User: The target is an ABC transporter ATPase from Lewinellaceae, possibly a single domain of it.

Target sequence: MSSSLNQLVSESRIWIYGAERALTSEETTYIKTKLQEFVSNWVSHRRELKAAADILHNRFIVIAVDETQAEASGCSIDGSVHFLQGLGAEMGIDFFNRMRFSYRDAQGDIHTVSREEFKELYRSGKLENDSIVFDPLVKELGELRQIFERPLEDSWHSRMV

Starting minibinder: MTEKEKIEKLLPEMDDMFKDMYKNIVKDYKERKAKADKNADEIFRKDLRLLKDVMDQMKLPFR

Folding the sequences together gives this model.
Amino acid sequence: MSSSLNQLVSESRIWIYGAERALTSEETTYIKTKLQEFVSNWVSHRRELKAAADILHNRFIVIAVDETQAEASGCSIDGSVHFLQGLGAEMGIDFFNRMRFSYRDAQGDIHTVSREEFKELYRSGKLENDSIVFDPLVKELGELRQIFERPLEDSWHSRMV
Amino acid sequence: MTEKEKIEKLLPEMDDMFKDMYKNIVKDYKERKAKADKNADEIFRKDLRLLKDVMDQMKLPFR
């Protein structure tokens, strides 16, 4: 039985895949179902991985593995990528465009924009140094819990504006 | 090889975003040196490590 993200240790290894837009409740529910199916069957060298997956903010797929018992192999990681490629093709959603950047506006609503839009938002003052941005490059579950959302000025995003 | 040299060797293979980030880092360093900011070298070193880490993390879709 797969575990929720809440039950994995902070040192768990993670991968984050962002959609280019907010997904509907129906899309999110379908993705959660497919993610649970995937992680419940996910193995490395014929051993079950202690894994969990979720979709956050109707946008960000997170896959996590507690590697203290079995480590994700290259083949296992390739399997997760192939699964997400297939899911994306089925749904018409691109989970692999890393040139999309997400932030909260003044009302707290999340937007996902191109690099050029992100720079223009900063130039025009709509995105400020203390504006919240999302960092999909965090490596461990503890970082997801602590710094997935952080001020622009504290994030690597500040170097691209 | 310095971190700067490692980054410069990799940049031609990478998205233009990284070239722009690198240019911004170098520009900031030159401005700090021109103003005799005593933290210029430390900030530059930190910025290069950050850039390299982002480049490494972003490579997953390119393999």

All structures and effects here come from computational prediction, without experimental confirmation. What happens with binder replacements D16E and M17L?

Expert: They give a predicted gain, making this candidate the current lead. L17 keeps methionine's contacts with target M99, R115 and M160 but loses F101, while E16, like D16, only grazes R115. Binder L10, E13 and M14 now meet target M99, and binder M58 loses a backbone hydrogen bond to target R98. This candidate alone cannot separate the two effects.

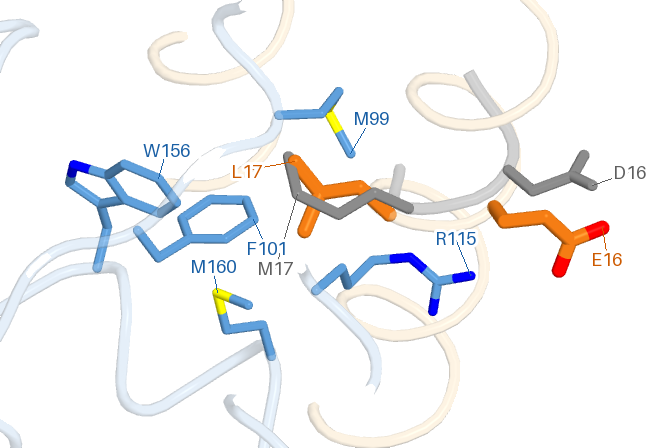
M17L and D16E near target M99, F101, R115 and M160, with old side chains gray, new ones orange and target residues blue. Here and below, any dashes link polar atoms that lie close in one sampled model; a bond that most other predictions lack is treated as absent in the text.

User: What about D20Y with M58I?

Expert: Predicted binding is far weaker. In the current lead, D20 forms salt bridges with target R115 and K119, and M58 rests against target R98 and L137. The candidate cannot be placed reliably. Losing the negative charge is a plausible cause, but either replacement could be responsible.

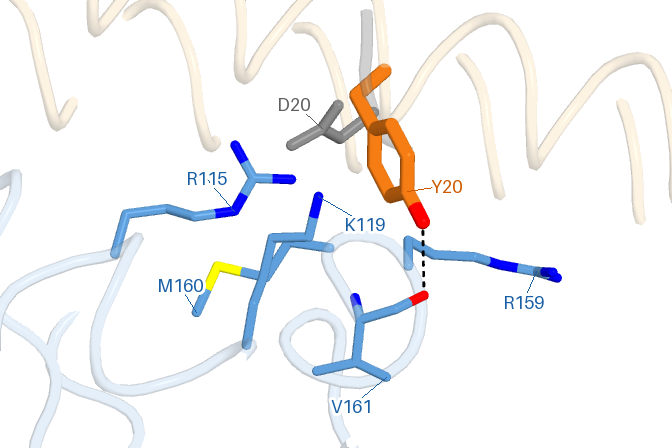
D20Y with target R115, K119 and R159.

User: And reverting position 16 alone, with E16D?

Expert: That is inferior by the score, so E16 stays. Either acid only brushes target R115, but the reversion removes the contacts of binder L10, E13 and M14 with target M99, which meets binder D15 and M58 instead. Glutamate may therefore help indirectly, through how the binder sits.

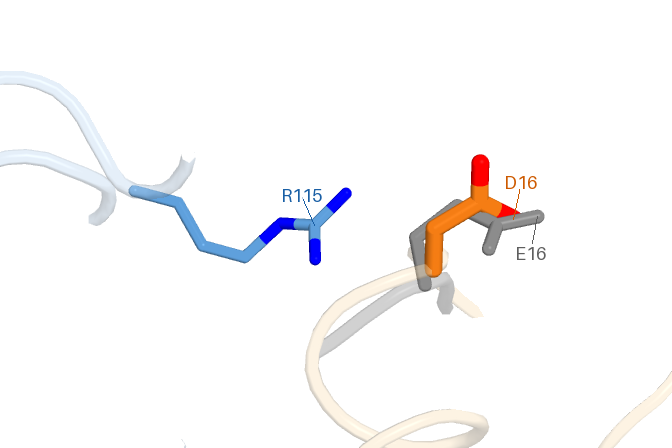
E16D beside target R115.

User: How do D47T and K59I fare?

Expert: They are predicted to be tolerated, with no clear gain, and are not kept. T47 trades a salt bridge with target R159 for simple packing, position 59 has no lasting partner either way, and binder M58 gains target W156. That bridge appears dispensable here.

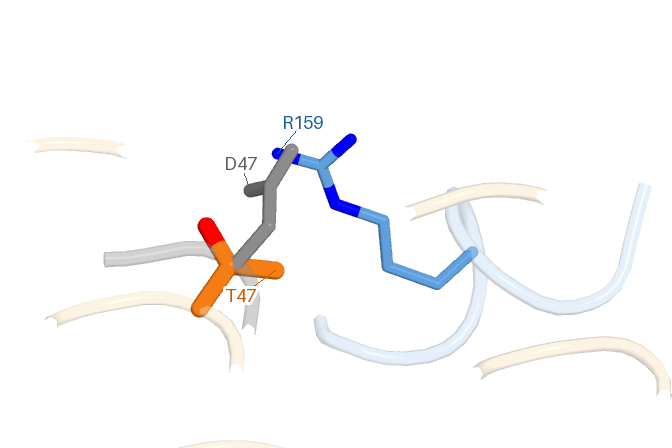
D47T beside target R159.

User: What does E13V do?

Expert: It is predicted to diminish binding and is dropped. E13 lies against target M99, whereas valine finds no stable contact. Binder L10 and M14 also leave M99, and binder Q57 loses its backbone hydrogen bond to target R98. New contacts with target F101 and W156 apparently do not compensate.

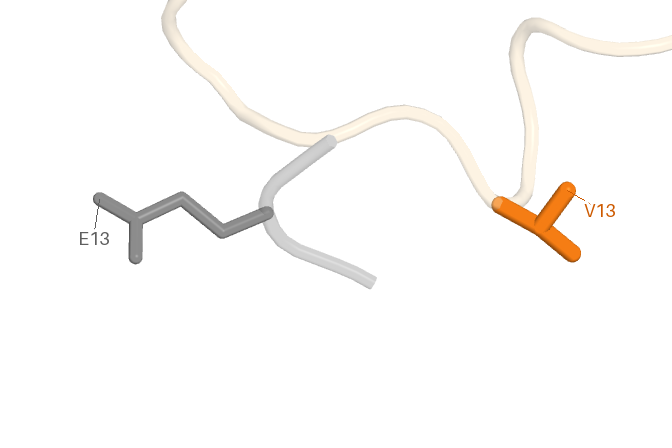
E13V, with the old binder overlaid on the new pose.

User: And L50M?

Expert: Predicted binding is stronger, and this becomes the current lead. M50 retains leucine's contact with target W156 and also reaches target R159, which binder D28 now touches too. The longer, flexible side chain probably suits a surface formed by an aromatic ring and arginine's carbon chain.

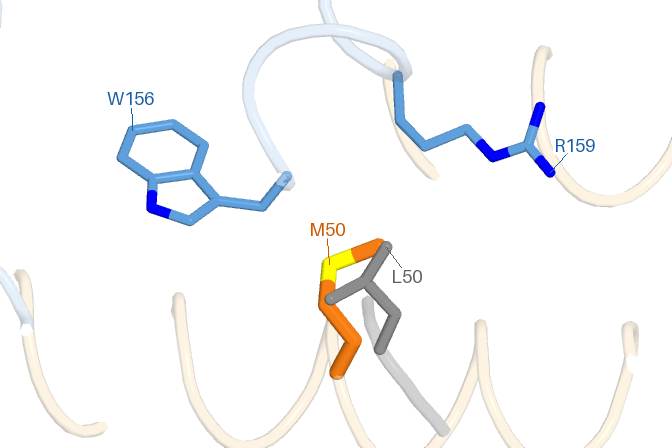
L50M with target W156 and R159.

User: What comes of L10F?

Expert: It is about level by the score, so L10 remains. Leucine touches target N97 and M99, while phenylalanine has no consistent partner. Binder M58 swaps packing against target R98 for a backbone hydrogen bond. The contacts of position 10 seem to matter little.

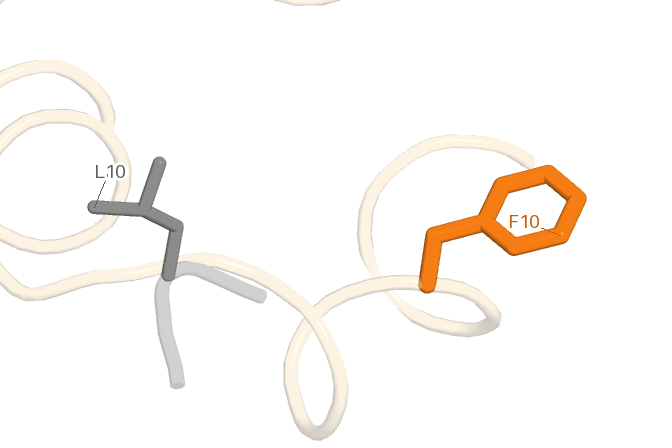
L10F, with the old binder superimposed on the new pose.

User: How about D15N?

Expert: It is predicted to be advantageous and joins the current lead. Neither residue holds a target contact, so the effect looks indirect. Binder D20 adds packing against target R115 but loses its bridge to K119, and binder N24 hydrogen-bonds to target R159 without using that residue's backbone as before. These shifts do not clearly explain the gain.

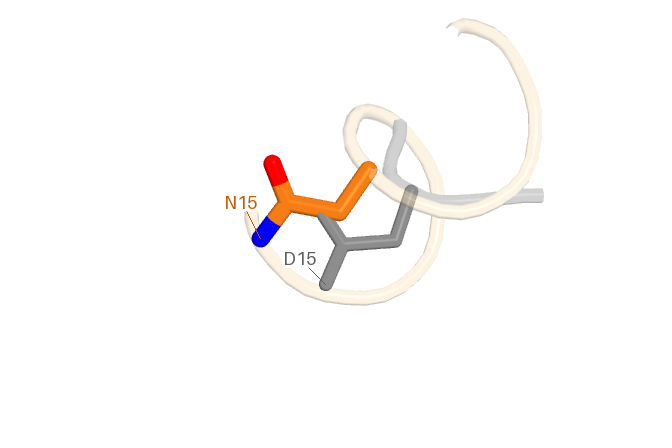
D15N in the binder.

User: What about E13Q, K52L and L60R together?

Expert: The result is a predicted loss, and the current lead stands. Q13 still touches target M99, and position 52 stays out of contact. Unlike leucine, R60 hydrogen-bonds to the backbone of target I14, but it also approaches the positive target R13. Binder Q57 loses its backbone bond to target R98, and binder D20 and N24 rearrange their contacts. No single replacement can be blamed.

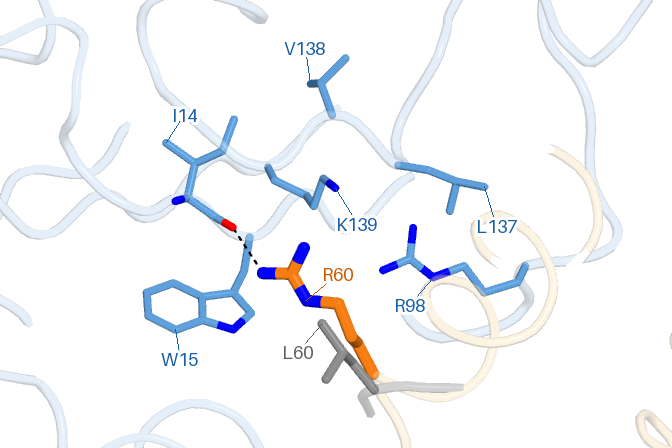
L60R with target I14, W15, R98 and K139.

User: And L17M, D20E and V54I?

Expert: This set is predicted to be damaging and is discarded. M17 adds target F101, E20 bridges target R115 and K119 but gives up packing against R115, and I54 keeps valine's target partners, L137 and W156. Binder M21 loses target W156, while binder N24 holds target R159 only by its backbone. Longer or bulkier side chains may disturb their neighbours, though their separate roles are unresolved.

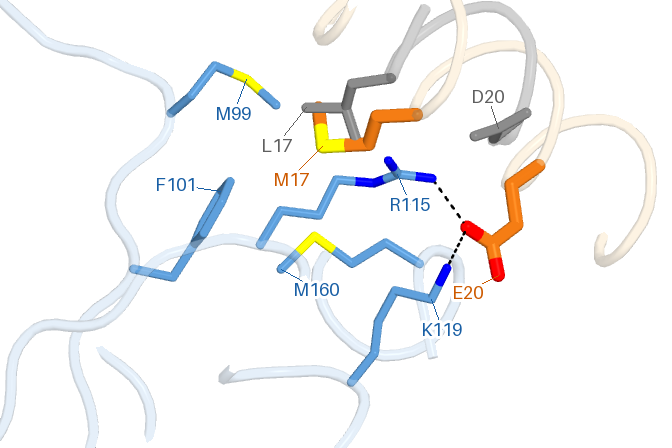
L17M and D20E with target M99, F101, R115 and K119.

User: What does I43K change?

Expert: Predicted binding is essentially unchanged, and I43 is retained. Isoleucine only skims target R159. Lysine puts a like charge nearby, perhaps at little cost because it can turn toward solvent.

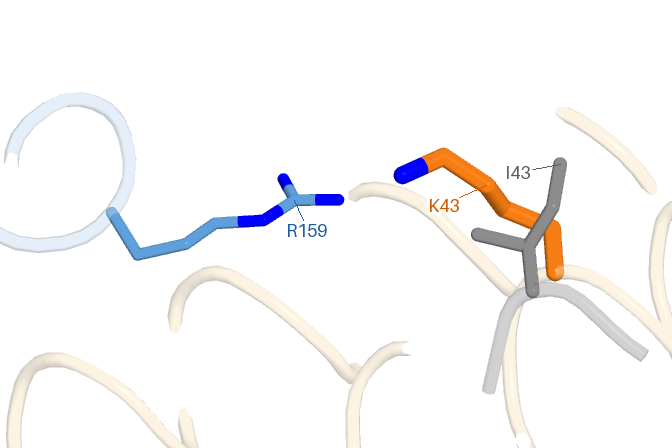
I43K beside target R159.

User: How does L17K fare?

Expert: It brings a large predicted loss, so L17 stays. Leucine sits against target M99, R115 and M160, and with lysine no dependable complex emerges. A positive charge probably fits poorly between two methionines and beside an arginine.

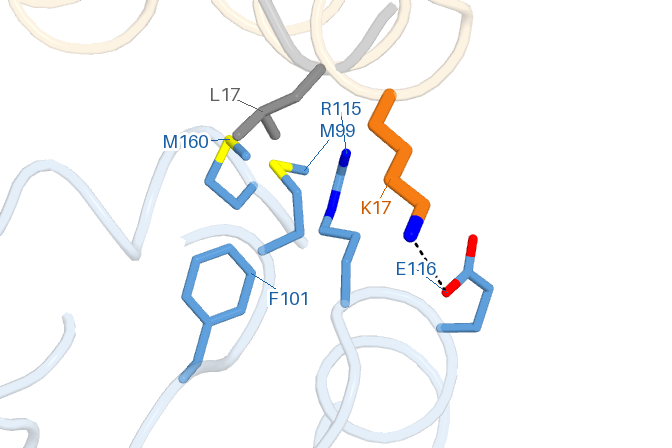
L17K with target M99, F101, R115 and M160.

User: What about E3D with R63H?

Expert: The pair is neutral by the score and is not carried forward. D3 makes a hydrogen bond to target Q85 that E3 lacks, and H63 exchanges glancing contacts with target G74 and I77 for one with D78. These terminal positions appear to contribute little.

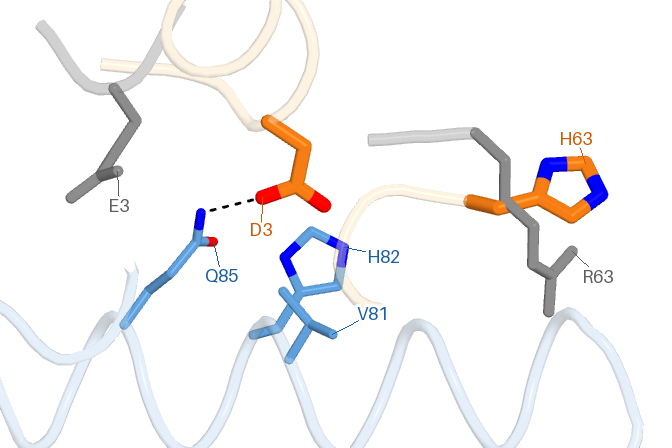
E3D and R63H with target V81, H82 and Q85, the old binder overlaid on the new pose.

User: And K6N, E13A and I25A?

Expert: This candidate is far inferior by the score and is set aside. In the current lead, E13 touches target M99, I25 touches target R159, and K6 has no regular partner. The alanines may remove useful packing, but the candidate's placement is too uncertain to tell, and none of these replacements is tested alone.

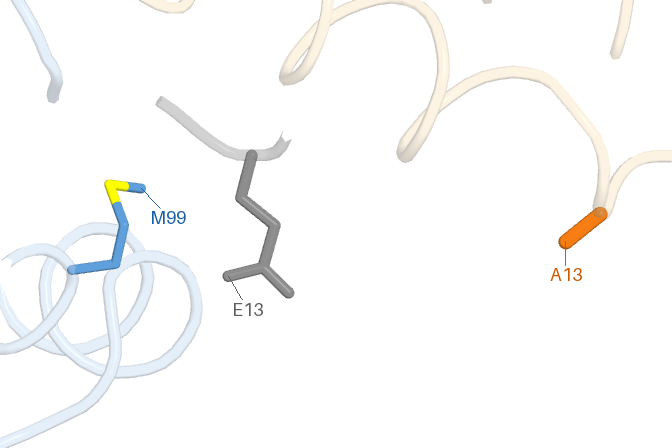
E13A near target M99, with the candidate overlaid on the earlier design's pose.

User: What happens with E13Q, F18Q and L60R?

Expert: They are predicted to boost binding, and all three enter the current lead. Where L60 has no stable partner, R60 makes backbone hydrogen bonds with target I14 and R98 and lies against target W15 and K139, despite nearby target R13. Q13 leaves target M99, and position 18 remains out of contact. Binder L17 trades target R115 for F101 and W156, and binder D20 regains target K119.

E13Q and L60R also occur in the inferior candidate carrying K52L, so context matters: the difference could come from adding F18Q, keeping K52, or both.

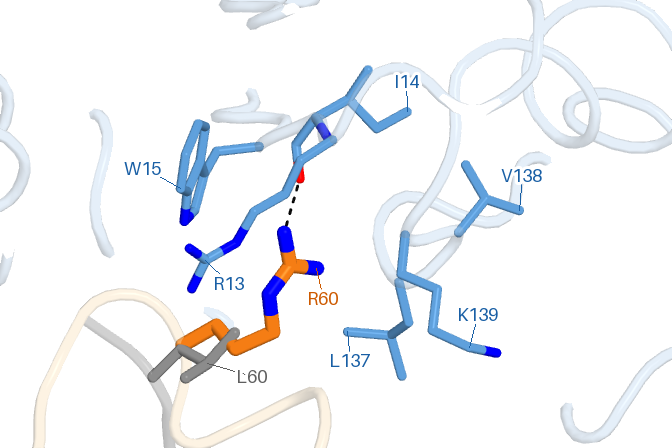
L60R with target R13, I14, W15 and K139.

User: How about N24L?

Expert: It is predicted to be severely damaging, so N24 is kept. Asparagine hydrogen-bonds to the backbone of target R159 and V161, which a leucine side chain cannot do. That probably explains the loss, although there is no trustworthy arrangement to inspect.

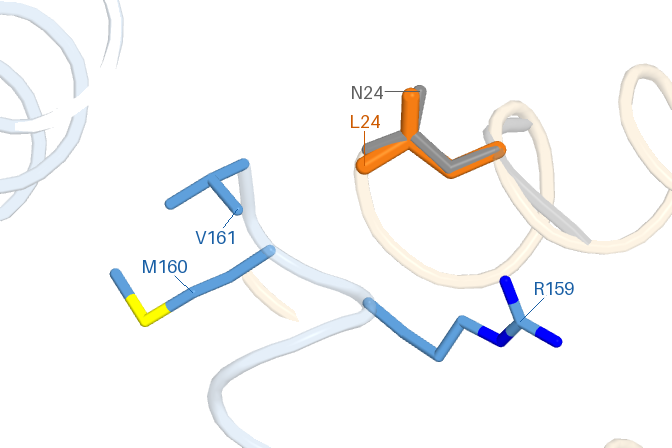
N24L near target R159, M160 and V161, with the candidate overlaid on the earlier design's pose.

User: Which design is best overall, and what does this target want?

Expert: The current lead, carrying E13Q, D15N, D16E, M17L, F18Q, L50M and L60R, is far superior to the start by the score, and its interface is confidently predicted.

Final sequence: MTEKEKIEKLLPQMNELQKDMYKNIVKDYKERKAKADKNADEIFRKDLRMLKDVMDQMKRPFR

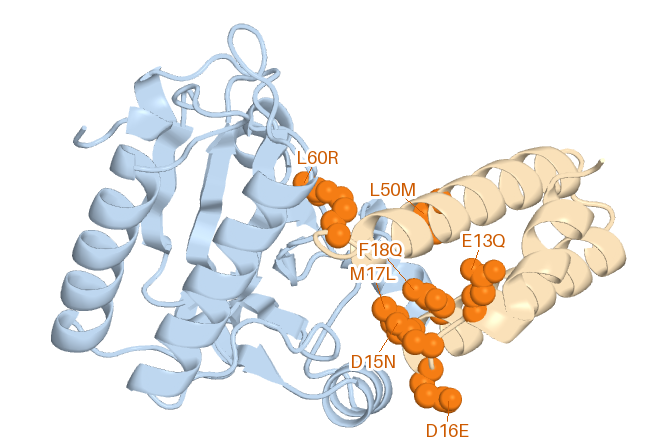
The whole final complex, with the target pale blue, the binder pale orange and side chains that differ from the start as orange spheres.

The predictions favor a hydrophobic centre, with binder L17, M21, M50, V54 and M58 covering target M99, F101, L137, W156 and M160. Methionine is preferred to leucine at position 50. Around this centre, they favor an acid at binder position 20 facing target R115 and K119, and a hydrogen-bonding asparagine at 24. Binder I25, D28 and D47 surround target R159, though the D47 bridge seems optional.

In the binder's tail, R60 reaches the target backbone but is favored only in some combinations, while P61 and F62 cover target Y17, V81 and F96. Binder N15 and E16 are each preferred to aspartate despite little direct contact.

The predictions argue against lysine at binder position 17, leucine at 24 and valine at 13. Tyrosine at 20 and alanines at 13 and 25 also warrant caution, although their predicted losses arise only alongside other replacements.